# Shaping a nanobody against an IPT/TIG domain protein

The target is an IPT/TIG domain-containing protein from a Gemmatimonadota bacterium, and the sequence used here may represent just one of its domains.

Target sequence: MPGSYALKSFCSGTKPDRAGTSGNNITITGTNAIGNFSASVTSQGITTNYSGTYSTTPPDGITVHLTSPLPTDLVGTYRLRNDSLAVSGTVAGQRLSLVGTRVP

The binder is a nanobody of 125 residues, numbered sequentially along the chain rather than by an antibody scheme.

Starting design: QVQLQESGGGLVQAGGSLRLSCAASGHTSSLLGMGWFRQAPGKEREFVGAIHLVSGKTSYADSVKDRFTISRDNAKNTVYLEMNNLKPEDTAVYYCAAGPVFLIRLDDPDYWPYWGQGTQVTVSS

The site combines strands and loops. The target's strands present the hydrophobic Phe10, Val41, Ile46, Tyr50, Val91 and Leu96 alongside the polar Ser43, Thr48 and Gln94. Its loops add Gln44, Pro69, Leu70, Ala92 and a charged stretch from Lys15 to Arg18. The nanobody reaches this surface with all three of its binding loops, CDR1, CDR2 and CDR3.

All structures and binding effects described here are computed, not measured. Each design is compared with the reference, the best design so far, which at first is the starting sequence.

## CDR3 and the flanking loops

The first design has valine in place of Ile104, a CDR3 residue that rests against the target's Phe10 and Val41. At first look, the mutation seems neutral for predicted binding. Valine keeps the contact with Phe10 but no longer reaches Val41, and the binder's Leu106 loses touch with target Ile46. These contacts appear to be dispensable, and the reference stays as it is.

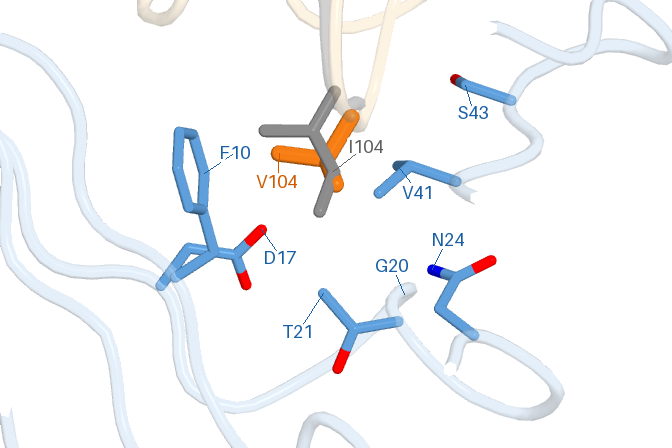
Valine in place of Ile104 near target Phe10 and Val41, with the old side chain in gray, the new one in orange and target residues in blue. The close-ups each come from a single predicted structure, whose polar contacts are dashed; only those that persist from model to model count as bonds in the text.

In CDR2, a design combines tyrosine in place of Lys57 with glutamine in place of Ser59. The lysine only grazes target Ile46, whereas the serine lies against Gln44 and Ile46 and hydrogen bonds to the Gln44 backbone. We would expect this variant to bind far more weakly than the reference. It has no reliable predicted placement, so its contacts are unknown. A longer side chain may be unable to reproduce serine's short-range bond, but the tyrosine could also be responsible.

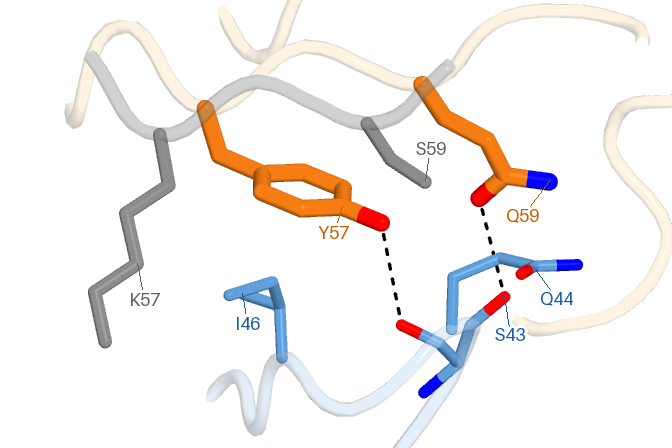
Glutamine in place of Ser59 and tyrosine in place of Lys57, with target Ser43, Gln44 and Ile46.

Another pair is valine in place of Leu32 and asparagine in place of Phe102. Leu32, in CDR1, meets the target's Tyr50, Pro69 and Leu70, while Phe102, in CDR3, sits among its Phe10, Tyr50, Val91 and Leu96. The computed verdict is a loss, and the complex is too uncertain to inspect. Both mutations remove nonpolar surface from hydrophobic patches, which plausibly explains the result, although their shares cannot be separated.

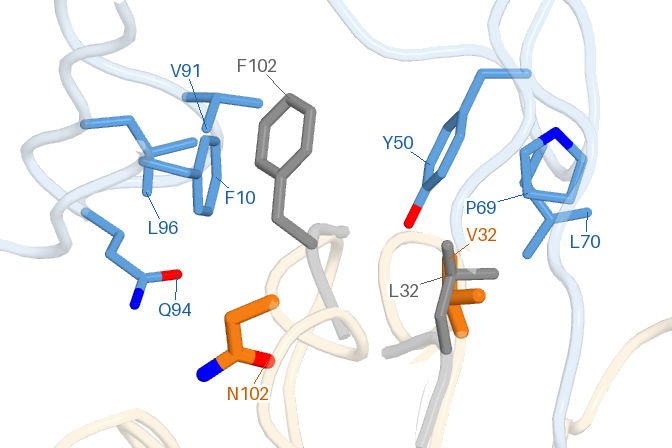
Asparagine in place of Phe102 and valine in place of Leu32, with target Phe10, Tyr50, Pro69, Leu70, Val91 and Leu96.

Methionine in place of Val54 comes together with serine in place of Ile104. The CDR2 valine lies on target Pro69 and Leu70, and the isoleucine on Phe10 and Val41. In the model, these mutations make the binder much less sticky toward the target, and no dependable arrangement emerges. Methionine may fit poorly where a compact valine sat, or serine may offer too little surface to Phe10.

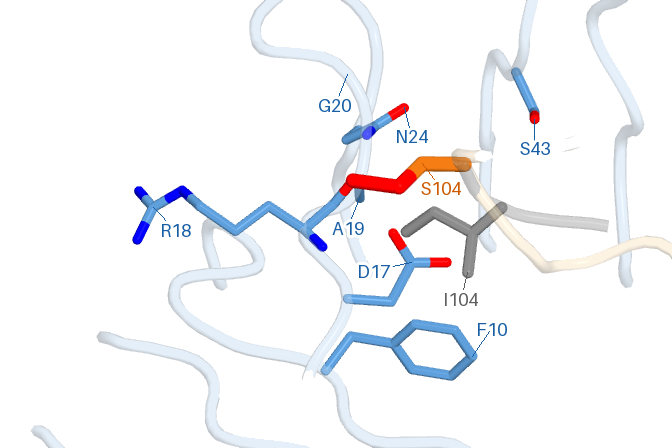
Serine in place of Ile104, with target Phe10, Asp17, Arg18, Ala19 and Ser43.

Isoleucine in place of Leu103 alters a CDR3 residue that only brushes the target's Val41, Ser43 and Tyr50. This seems to leave predicted binding unchanged. The isoleucine makes a backbone hydrogen bond to target Tyr50, an interaction that needs no particular side chain. Exchanging isomers at a lightly engaged position probably changes too little to matter.

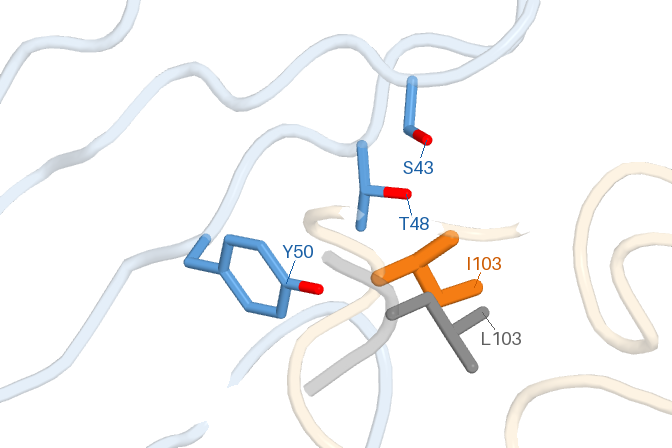
Isoleucine in place of Leu103, with target Ser43, Thr48 and Tyr50.

A further design carries phenylalanine in place of Leu32 and leucine in place of Asp107. Leu32 occupies the patch formed by target Tyr50, Pro69 and Leu70, and Asp107 both touches and hydrogen bonds to target Gln44. Binding is expected to be weaker than the reference's, with no trustworthy structure to show why. The ring may be too bulky for the patch, and a leucine side chain cannot hydrogen bond. Both designs that alter Leu32 fare worse, but each has a second mutation.

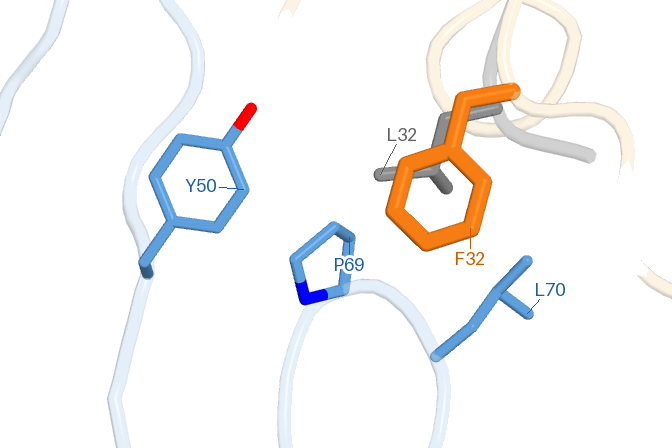
Phenylalanine in place of Leu32, with target Tyr50, Pro69 and Leu70.

Lysine in place of Leu31 is paired with tryptophan in place of Pro113. The leucine makes only glancing contact with target Leu70, while the proline rests on target Gln94. The prediction is a large loss, and the binder's position cannot be resolved. Replacing proline with the largest side chain could crowd the interface or loosen CDR3, and the lysine brings a charge near a nonpolar patch.

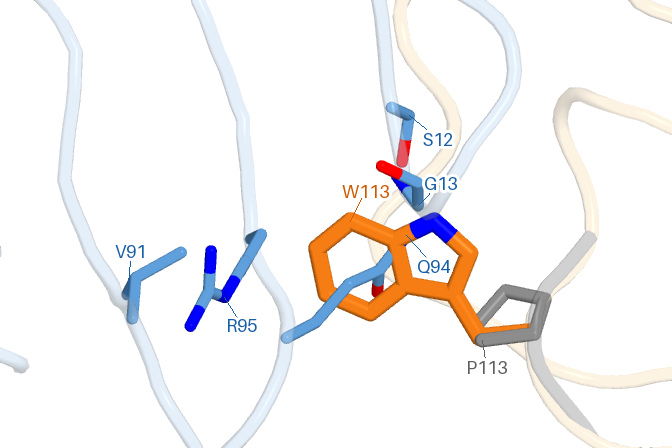
Tryptophan in place of Pro113, laid onto the earlier design's pose, with target Ser12, Gly13, Val91, Gln94 and Arg95.

## CDR3 across the Phe10 and Val91 surface

Glutamate in place of Val101 is combined with histidine in place of Tyr111. Val101 contacts the target's Tyr50, Thr72 and Val91, and its backbone hydrogen bonds to Tyr50. Tyr111 lies against target Phe10 and Arg18 and hydrogen bonds to the Phe10 backbone. The pair leaves the modelled binder far less sticky, without a credible docking arrangement. Burying a negative charge beside Val91 is a possible cause, though the histidine may contribute.

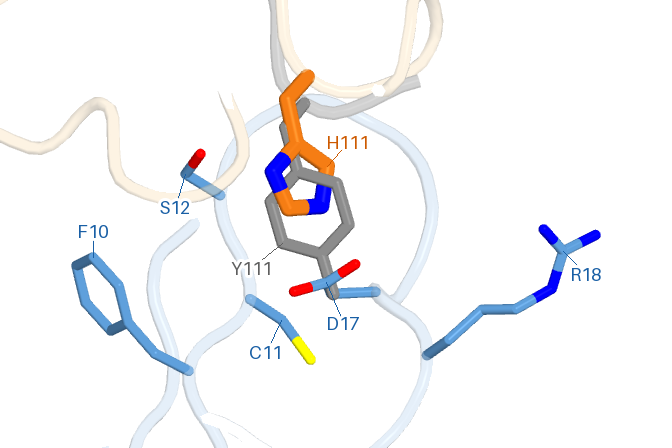
Histidine in place of Tyr111, with target Phe10, Cys11, Ser12, Asp17 and Arg18.

Asparagine in place of Val101, on its own, changes the same residue facing target Tyr50, Thr72 and Val91. It appears to have little effect on predicted binding. Only the Val91 contact remains, so the valine's other interactions seem inessential. A small, uncharged polar residue is tolerated here.

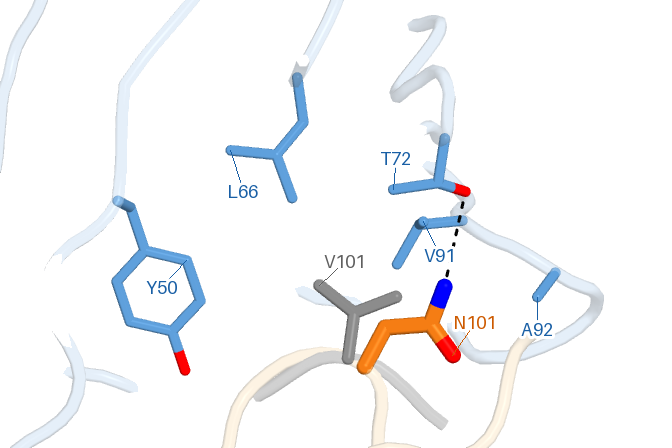
Asparagine in place of Val101, with target Tyr50, Thr72, Val91 and Ala92.

Tryptophan in place of Tyr111 enlarges the ring that meets target Phe10 and Arg18. We would expect binding on par with the reference. Tryptophan gives up the hydrogen bond and the Arg18 contact, but spreads over the target's Phe10, Cys11, Ser12 and Leu96. The added packing may simply offset what is lost.

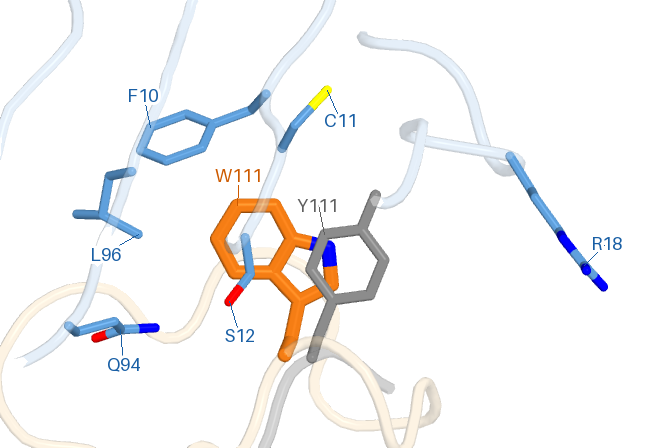
Tryptophan in place of Tyr111, with target Phe10, Cys11, Ser12, Arg18 and Leu96.

Leucine in place of Ile104 moves the branch point of the side chain lying on target Phe10 and Val41. The computed verdict is neutral. Leucine retains both partners and adds target Ala19, while the binder's Phe102 slips off target Tyr50. Since valine, isoleucine and leucine perform alike, the precise shape of a nonpolar residue here seems unimportant.

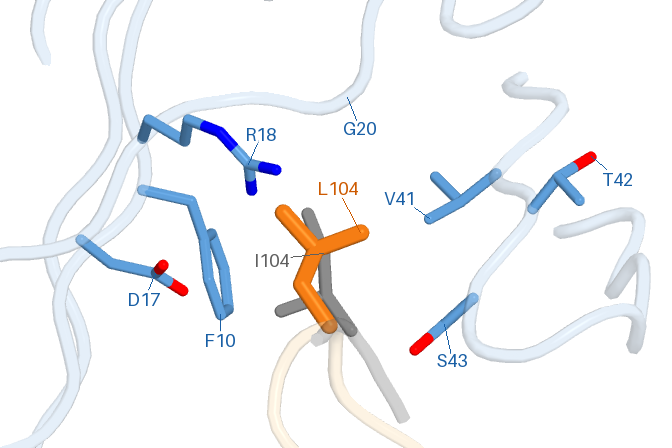
Leucine in place of Ile104, with target Phe10, Asp17, Arg18, Val41 and Ser43.

Glutamate in place of Arg105 reverses the charge of a residue that skims the target's Arg18, Ala19 and Ser43. The binder is predicted to be no more or less sticky as a result. The glutamate does lie against Arg18 and form a salt bridge with it. Such pairs often yield little at a protein surface, where water competes for both charges, and that may be the case here.

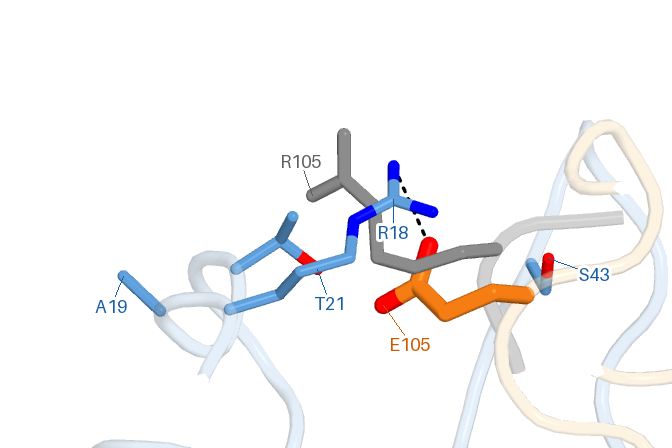
Glutamate in place of Arg105, with target Arg18, Ala19, Thr21 and Ser43.

Asparagine in place of Asp107 accompanies alanine in place of Tyr111. The aspartate hydrogen bonds to target Gln44, and the tyrosine engages Phe10 and Arg18. Together, the mutations look neutral for predicted binding. Asn107 still touches Gln44 but without the hydrogen bond, Ala111 bonds through its backbone to target Gln94, and the binder's Leu106 no longer packs against target Ser43. Unless the two effects cancel, neither the charge at 107 nor the ring at 111 is required.

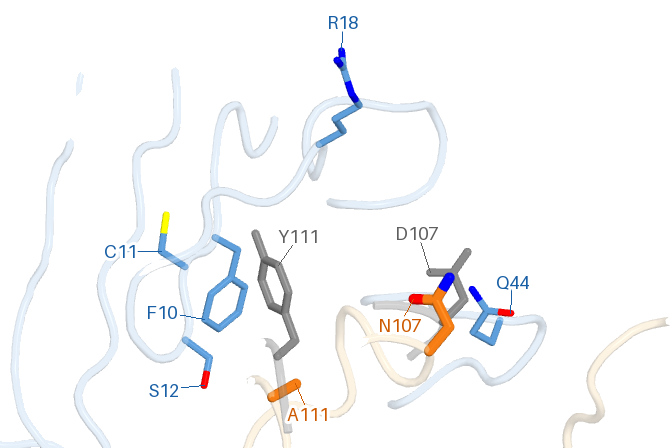
Alanine in place of Tyr111 and asparagine in place of Asp107, with target Phe10, Ser12, Arg18 and Gln44.

Another design has threonine in place of Ile104 and threonine in place of Tyr111. Both original residues lean on target Phe10, with the isoleucine also touching Val41 and the tyrosine Arg18. Binding is expected to be far stronger than the reference's, and this design becomes the new reference.

Thr104 packs against target Phe10 and Ala19 and makes hydrogen bonds to Asp17 and the Phe10 backbone, including one from main chain to main chain. Thr111 bonds through its backbone to target Gln94. The rest of the loop shifts as well. The binder's Phe102 leaves target Phe10 and Tyr50 to pack on Ile46, and takes over the backbone bond to Tyr50 from Val101, while Pro100 gains target Ala92.

Threonine offers both a hydroxyl and a methyl group, which may suit a spot between an aspartate and an aromatic ring. Removing the tyrosine may give the loop room to settle. Neither mutation is tested alone, so the gain belongs to the pair.

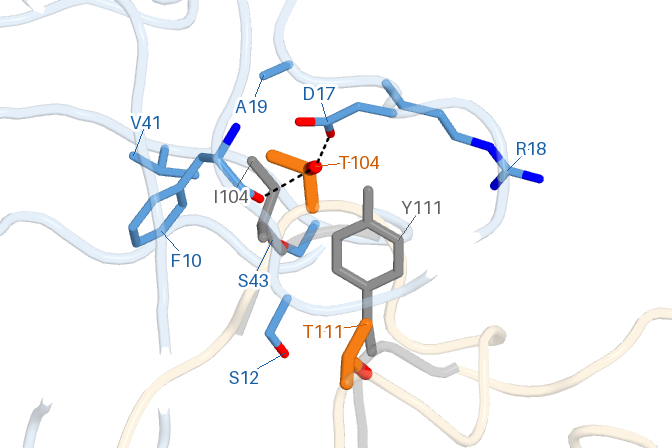
Threonines in place of Ile104 and Tyr111, with target Phe10, Ser12, Asp17, Arg18, Ala19 and Val41.

## CDR1 and CDR3 around the rim

With both threonines carried forward, isoleucine in place of Ser30 changes a CDR1 residue that barely reaches target Leu70 and Ala92. The predicted verdict is a gain, and the reference now includes this mutation. Ile30 packs against Ala92, and the binder's Asp107 also picks up contact with target Gln44. The larger nonpolar side chain probably covers surface that serine left open.

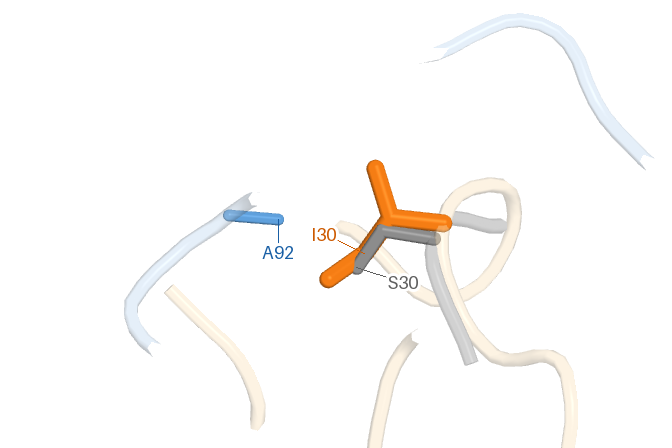
Isoleucine in place of Ser30, with target Ala92.

Tyrosine in place of Val101 is joined by tyrosine in place of Thr111, which restores the original residue there. In this reference, Val101 lies only loosely near the target's Tyr50, Val91, Gln94 and Leu96, and Thr111 near its Ser12, Gly13 and Gln94. The two rings make the modelled binder much less sticky, and the design is set aside.

Tyr101 contacts target Val91 and Leu96 and hydrogen bonds to Ser12, while Tyr111 meets Phe10 and Ser12. The binder's His52 and Asp110 also gain contacts. However, Ile30 loses target Ala92, Pro100 loses Gln94, and Phe102 stops packing on Ser43. Bulk that was acceptable at 111 in the starting loop may, with a second ring, displace the rearranged one.

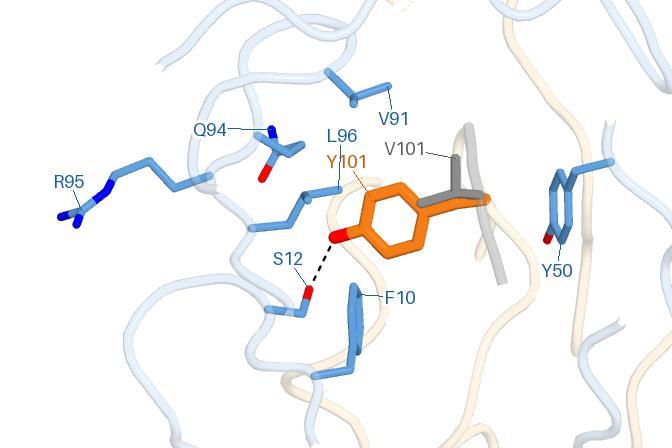
Tyrosine in place of Val101, with target Phe10, Ser12, Tyr50, Val91, Gln94 and Leu96.

Glycine in place of Arg105 removes a side chain that now hydrogen bonds to the backbone of target Pro16, while sitting close to the like charge of Arg18. The mutation seems to hurt predicted binding greatly, and the reference stands. Glycine only grazes target Arg18 and Ser43. Although the binder's Ser59 gains contact with target Gln44, packing is lost between Ile30 and Ala92, Phe102 and Ser43, and Leu103 and Cys11. The missing bond and glycine's flexibility probably outweigh any relief from repulsion. Glutamate was tolerated here, but in the earlier loop, where arginine was hardly engaged.

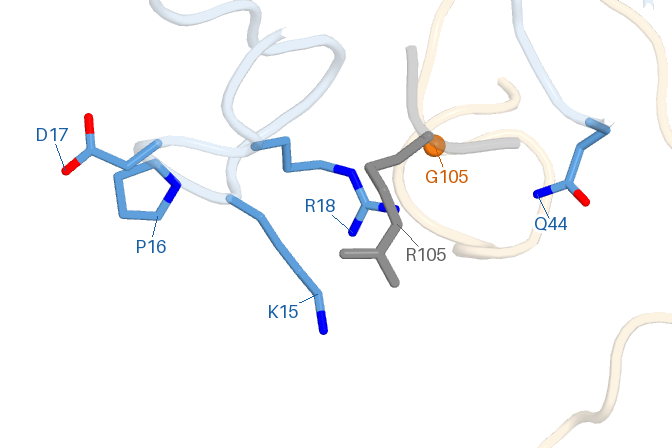
Glycine in place of Arg105, with target Lys15, Pro16, Asp17, Arg18 and Gln44.

## The interface as a whole

The best design has isoleucine in place of Ser30 and threonines in place of Ile104 and Tyr111. It is predicted to bind far better than the starting nanobody, and its interface is modelled with confidence.

Final design: QVQLQESGGGLVQAGGSLRLSCAASGHTSILLGMGWFRQAPGKEREFVGAIHLVSGKTSYADSVKDRFTISRDNAKNTVYLEMNNLKPEDTAVYYCAAGPVFLTRLDDPDTWPYWGQGTQVTVSS

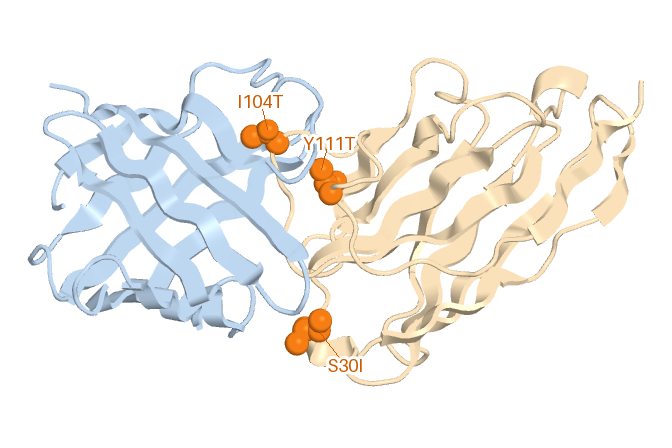
The whole final complex, with the target in pale blue, the binder in pale orange and the side chains that differ from the start as orange spheres.

The predictions favor a CDR3 held by hydrogen bonds, many involving backbone, with hydrophobic packing around them. At its center, the binder's Phe102 packs on target Ser43 and Ile46, and Leu103 covers Phe10, Cys11, Ser12 and Leu96. A small, hydroxyl-bearing threonine at 104 bonds to target Phe10 and Asp17, and is favored together with threonine at 111. In this arrangement, position 105 is best left as arginine, reaching the target's Pro16 backbone.

Around that center, the models favor nonpolar binder residues of moderate size: Ile30 on target Ala92, Leu32 and Val54 on the Pro69 and Leu70 patch, and Pro100 and Pro113 against Gln94. The binder's His52 and Ser59 supply hydrogen bonds to target Thr48 and the Gln44 backbone, and Leu106 and Asp107 also hold Gln44.

The clearest mutation to avoid is glycine at 105. Paired mutations suggest further caution with charge at 101, large rings at both 101 and 111, a polar residue at 102, resizing at 32 or 54, and added bulk at 59 or 113. Swaps among similar nonpolar residues in CDR3, or a lone new salt bridge, bring no predicted gain.